The target is a bacterial 2-amino-3-ketobutyrate coenzyme A ligase, modelled with this sequence: MVGSRVLVDFLRETAPTYIYSNPIGASEAAAALAALDLLDSPRGRELLAHLRAMTRRFEKGLIDLGLETIPSEHPVVPLMVRDTPRTLAIVDHLRAHGVLATGLNFPVVPRGDEEIRFQVSADHTPADIDYVLEQLGRFAPAAG

The starting binder is a nanobody, numbered sequentially along its chain: EVQLVESGGGLVQAGGSLRLSCVASGISLKGDILAWYRQPPGNERDWVATIGRGYIGYADSVKGRFTVSRDNAKNTLYLQMNSLEPEDTATYYCWDFWKMIWGQGTLVTVSS

Predicted structure:
């Protein structure tokens, strides 16, 4: 069961880094086996298809806004900002409007490669994606 | 020199219309994310509308009444404001996302 390329890609794309960085305990192994069973089901195929659709919706929305992204095989979608003060300001704006996303700045990434990572999940709806895009489109620094 | 200059504000009766312009100099607006904000007297600056390459979004309070557009040949952002209400009274600012610059603002006063 373990080692299916499709399943490994799904777990990497839908499971936060903490799963891959933490030691595997008995409860974590049981959760992994339950996830493998779900992915082999018709419901699991629907979730993967929905995840792909929401990821593509978000990528298209970034492009339509005029923002830069790097297309990928998984639902961690980068917004390339390439400026540390702007990256921090956008992350703060998003947080203030209920959107959690990770800003990556020097030294984690080289200067000029600063980005904001958005994790898309199978639980997201088109309305969730569109809300995030709206918050990006209404970004401006606070007055003063 | 890089700047954004708003114009078209003024005094208008409730129910009337105004068209605001924001002209850029020293930069090109083509392909940029552009927005209108407004600051009512004594209040914070509120988002009004955003236009991107293929994206247009509006605040709920102005949907159906306001239309944002741009003319790349004239390097100008527009805001058509119809069915104005006294609550629309504010200083209106244009904003360029990538250049991170504000215009100086144009005052709109809507009388009842």
């Amino acid at each position: 069961m373990v080692g299916s390329r499709v399943l490994v890609d799904f777990l990497r794309e839908t499971a936060p880094t903490y799963i891959y960085s933490n030691p595997i305990g008995a409860s974590e192994a049981a959760a992994a086996l339950a996830a493998l069973d779900l992915l082999d089901s018709p419901r699991g195929r629907e979730l993967l298809a929905h995840l792909r659709a929401m990821t593509r919706r978000f990528e298209k929305g970034l492009i339509d806004l005029g923002l830069e992204t790097i297309p990928s095989e998984h639902p961690v979608v980068p917004l390339m900002v390439r400026d540390t003060p702007r990256t921090l300001a956008i992350v703060d704006h998003l947080r203030a409007h209920g959107v959690l996303a990770t800003g990556l700045n020097f030294p984690v990434v080289p200067r000029g490669d600063e980005e904001i990572r958005f994790q898309v999940s199978a639980d997201h709806t088109p309305a969730d994606i569109d809300y995030v895009l709206e918050q990006l489109g209404r970004f401006a620094p606070a007055a003063g | 020199e890089v700047q954004l200059v708003e114009s078209g504000g003024g005094l208008v009766q409730a129910g009337g219309s105004l068209r605001l312009s924001c002209v850029a100099s020293g930069i090109s607006l083509k392909g940029d994310i552009l927005a209108w904000y407004r600051q009512p007297p004594g209040n914070e600056r509120d988002w009004v509308a955003t236009i991107g390459r293929g994206y247009i979004g509006y605040a709920d309070s102005v949907k159906g009444r306001f239309t944002v557009s741009r003319d790349n040949a004239k390097n100008t952002l527009y805001l058509q404001m119809n069915s104005l209400e006294p609550e629309d009274t504010a200083t209106y600012y244009c904003w360029d996302f990538w250049k991170m610059i504000w215009g100086q603002g144009t005052l709109v006063t809507v009388s009842s």

The structures and binding effects described here, however plausible, are computed rather than measured.

The first round tests W98Y in CDR3. Binder Trp98 lies against target Leu67 and Arg86, and hydrogen-bonds to the Gly66 backbone and, through its own backbone, to Arg86. In complex with the target, the variant is predicted to have greatly reduced affinity. No reliable binding geometry emerges, but a rigid, hydroxyl-tipped ring may suit the surface around Leu67 poorly. The starting design remains the baseline.

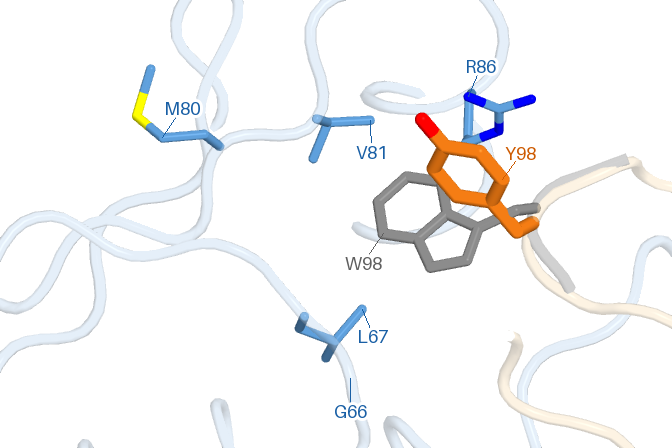
W98Y overlaid on the baseline pose near target Gly66, Leu67 and Arg86, with the old side chain gray, the new one orange and target residues blue. Dashes in these pictures mark polar contacts in a single prediction; the text counts only contacts that most of the models share.

Round 2 makes T50R in CDR2, where the threonine rests on target Gly137 and hydrogen-bonds to its backbone. The main finding is that T50R greatly weakens the modelled interaction. Its contacts are uncertain, though a long, charged arginine probably cannot fit where a short side chain meets the target helix.

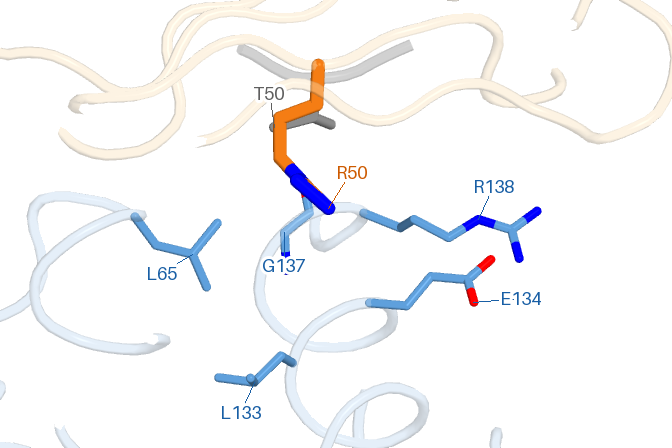
T50R beside target Glu134, Gly137 and Arg138.

Round 3 introduces F97Y, altering a CDR3 ring that contacts target Leu67 and Phe139. The predicted effect is a far looser hold on the target. The variant cannot be placed with confidence. Since the only addition is a hydroxyl, the likely cost is crowding or burial of a polar group among hydrophobic residues.

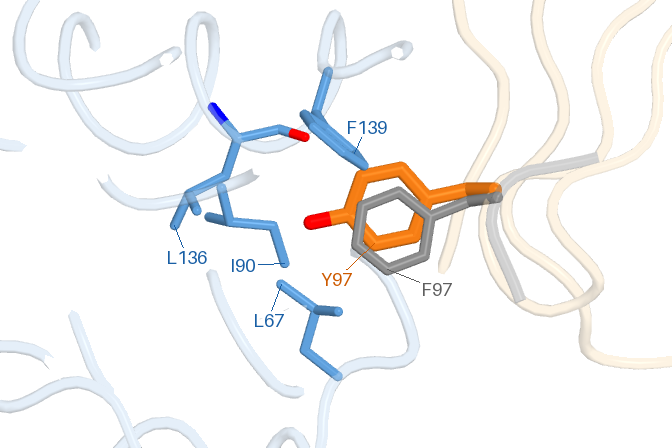
F97Y overlaid on the baseline pose among target Leu67, Ile90, Leu136 and Phe139.

Round 4 tests W98M, replacing the tryptophan that engages target Gly66, Leu67 and Arg86. In the computed complex this is an affinity-enhancing mutation, and it enters the baseline. Met98 only grazes those residues, so its contacts do not explain the gain. A flexible, nonpolar side chain may be easier to accommodate here than an aromatic ring.

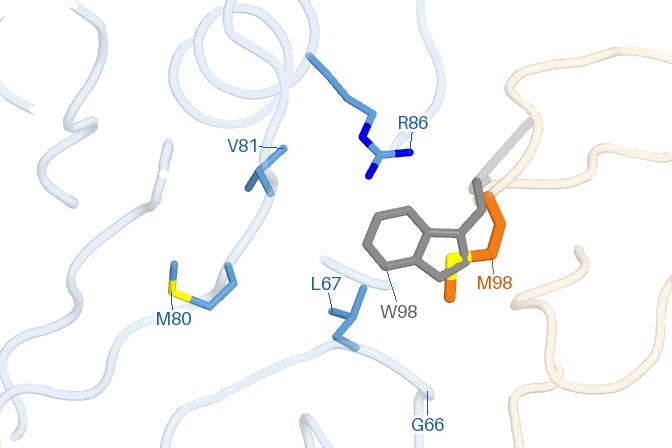
W98M near target Gly66, Leu67 and Arg86.

Round 5 adds G52E to this baseline, at a CDR2 glycine in marginal contact with target Asp64 and Leu65. The mutation is expected to weaken the interaction severely. No dependable pose is found, but glutamate plausibly crowds the site while bringing negative charge near Asp64.

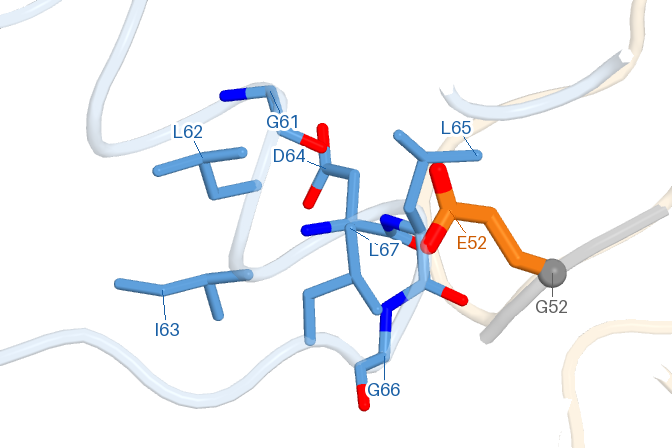
G52E overlaid on the baseline pose by target Asp64, Leu65 and Gly66.

Round 6 makes R53P. Binder Arg53 lies against target Gly66 and shares a backbone hydrogen bond with Asp64. The modelled hold becomes much looser, with no credible bound arrangement. Proline lacks an amide hydrogen and restricts the backbone, either of which could disrupt the pairing of CDR2 with the target.

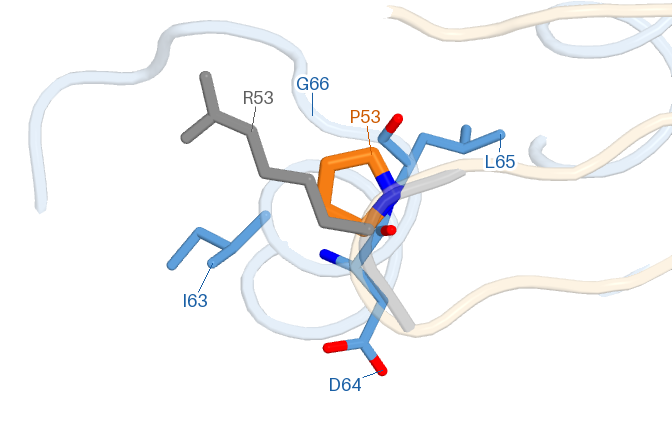
R53P overlaid on the baseline pose by target Asp64, Leu65 and Gly66.

Round 7 tries G52P at the glycine that skims target Asp64 and Leu65. For the bound nanobody, this is predicted to be a strongly affinity-reducing change. Pro52 contacts Leu65, but binder Arg53 and Tyr55 lose their backbone hydrogen bonds to Asp64, and binder Thr50 no longer rests on target Gly137. The ring appears to push the loop out of alignment.

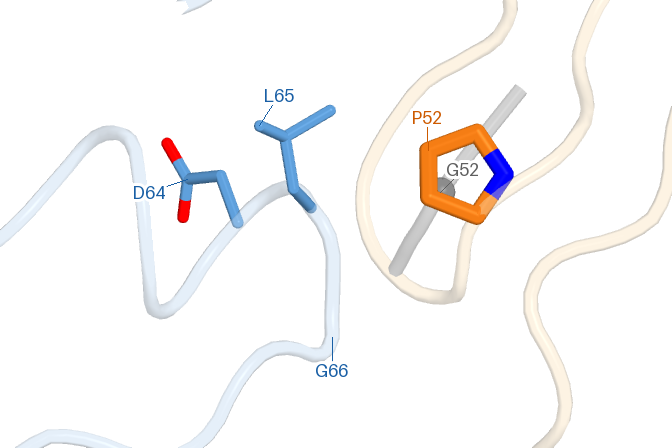
G52P beside target Asp64, Leu65 and Gly66.

Round 8 tests G52L at the same lightly contacting glycine. Leucine also sharply weakens the computed interaction, and its placement is unresolved. With charged, cyclic and hydrophobic replacements all disfavored, the position probably depends on glycine's small size or backbone freedom.

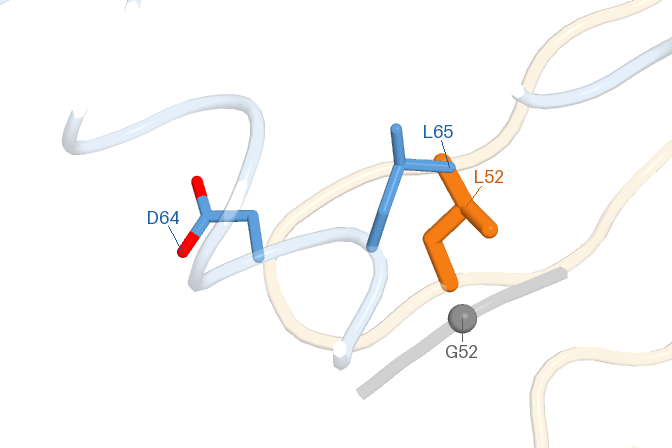
G52L overlaid on the baseline pose by target Asp64 and Leu65.

Round 9 introduces R53K at the arginine that contacts target Asp64 and Gly66. The predicted hold is about as tight as before, so the baseline keeps arginine. Lys53 forms backbone hydrogen bonds with target Asp64 and Leu65, suggesting that the main chain matters more here than the choice of basic side chain.

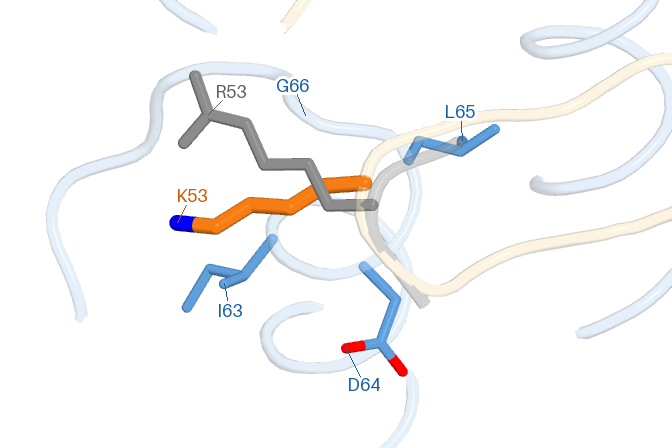
R53K beside target Ile63, Asp64, Leu65 and Gly66.

Round 10 makes M98L, where methionine brushes target Gly66, Leu67 and Arg86. In the modelled complex the mutation is essentially affinity-neutral, and methionine stays. The Leu98 backbone hydrogen-bonds to Arg86, and binder Ile33 gains contact with Gly66. The site seems to accept either of these nonaromatic, hydrophobic side chains.

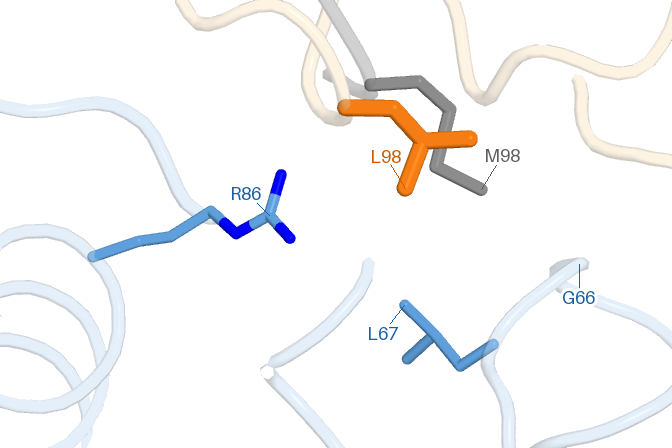
M98L near target Gly66, Leu67 and Arg86.

Round 11 tests G54N in CDR2, at a glycine whose backbone pairs with that of target Asp64. The key result is that G54N strengthens the predicted interaction, and it joins W98M in the baseline. Asn54 keeps the hydrogen bond and also packs against Asp64, although binder Tyr55 loses its own backbone bond to that residue. Asparagine tolerates many turn conformations typical of glycine, so it may add contact at little cost to the loop.

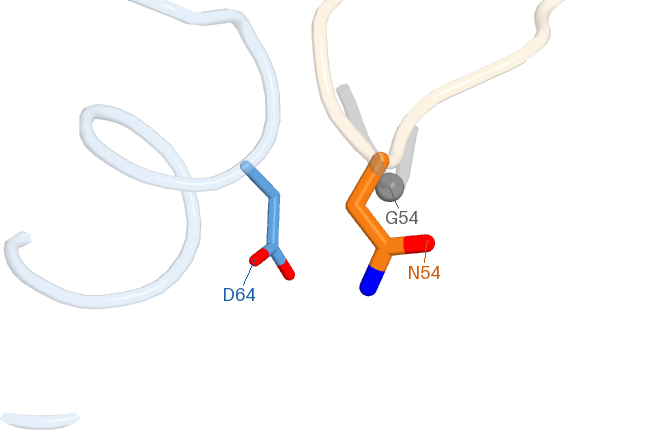
G54N beside target Asp64.

Round 12 makes W95M in CDR3. The tryptophan covers target Phe139, Ala140 and Pro141 and hydrogen-bonds to the Phe139 backbone. The expected effect is a looser hold, and tryptophan is retained. Met95 still touches Ala140 and Pro141, but both it and binder Met100 lose contact with Phe139. Binder Trp102 gains hydrogen bonds to the backbone of target Pro141 and Ala142 and touches Ala143, which apparently does not compensate.

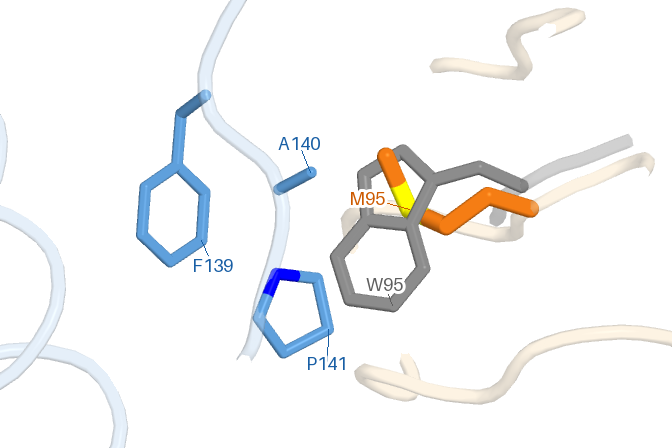
W95M against target Phe139, Ala140 and Pro141.

Round 13 introduces Y55N at a CDR2 tyrosine that leans on target Leu65. The variant is computed to have much lower affinity. Its binding geometry is uncertain, but a small, polar asparagine probably cannot replace the ring's cover of the leucine.

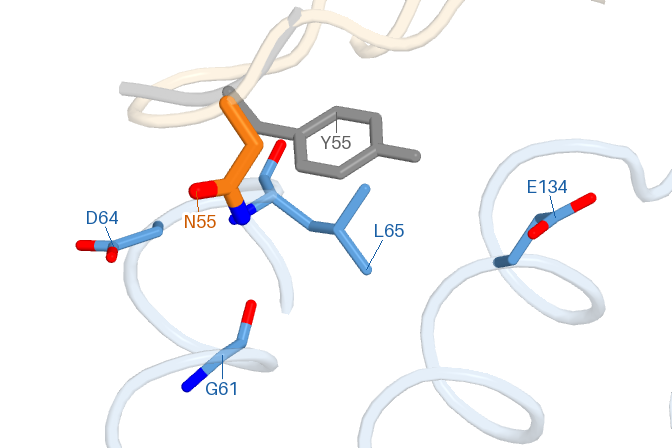
Y55N overlaid on the baseline pose near target Asp64, Leu65 and Glu134.

Round 14 tests I33K in CDR1, where isoleucine sits against target Leu65 and Leu67. This mutation is predicted to weaken the interaction greatly and yields no trustworthy pose. Burying a charge against these leucines is the likely penalty.

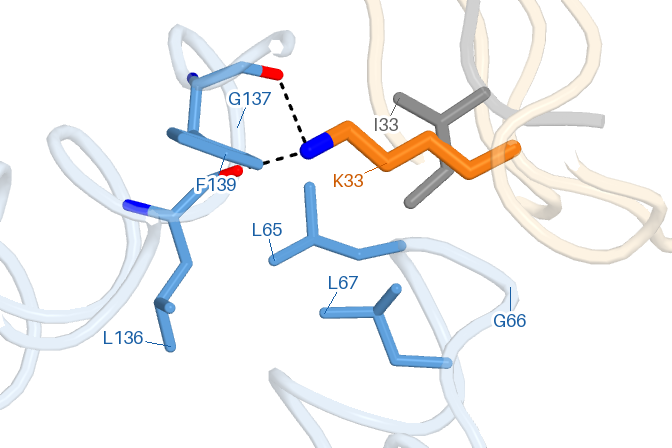
I33K among target Leu65, Leu67, Leu136 and Phe139.

Round 15 repeats F97Y on the W98M/G54N baseline, in which Phe97 contacts target Ile90 as well as Leu67 and Phe139. The modelled hold is again far looser, with no well-defined complex. The same result in both backgrounds suggests that this hydrophobic site does not accommodate the hydroxyl.

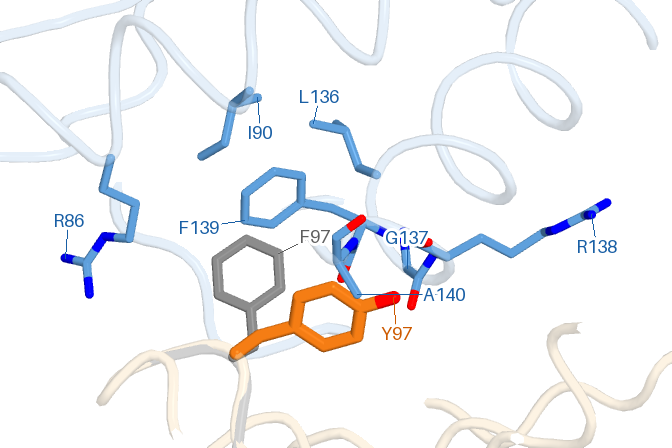
F97Y overlaid on the baseline pose near target Ile90, Leu136 and Phe139.

The best design overall carries W98M/G54N. It has a confidently modelled interface and is predicted to bind far better than the starting nanobody.

Its sequence is: EVQLVESGGGLVQAGGSLRLSCVASGISLKGDILAWYRQPPGNERDWVATIGRNYIGYADSVKGRFTVSRDNAKNTLYLQMNSLEPEDTATYYCWDFMKMIWGQGTLVTVSS

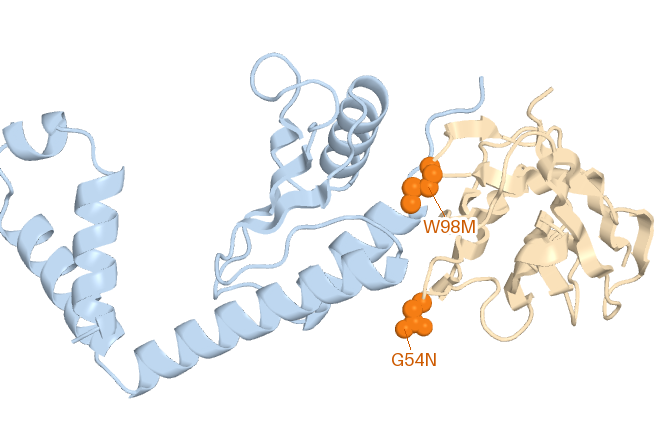
The whole final complex, with the target pale blue, the binder pale orange and the W98M/G54N side chains as orange spheres.

Against this target, the predictions favor a binder that combines hydrophobic packing with hydrogen bonds to exposed backbone. The patch formed by target Leu65, Leu67, Ile90 and Phe139 is best met by an aliphatic side chain at binder Ile33, an unsubstituted ring at Phe97 and a large ring at Tyr55. Binder Trp95 supplies both broad contact and a hydrogen bond along target Phe139 to Pro141, supported by binder Met100 and Trp102. The short binder Thr50 and framework Tyr37 bond to the backbone of target Gly137 and Arg138, respectively. The roles of Tyr37, Met100 and Trp102 rest on modelled contacts alone.

Near target Asp64 and Leu65, the favored CDR2 keeps glycine at 52, has arginine or lysine at 53 with its backbone free to pair, and carries asparagine at 54. At binder position 98, beside target Arg86, methionine or leucine is preferred to the aromatic residues tested. The predictions argue against side chains at 52, proline at 53, long charged residues at 33 or 50, tyrosine at 97 or 98, and loss of the rings at 55 or 95.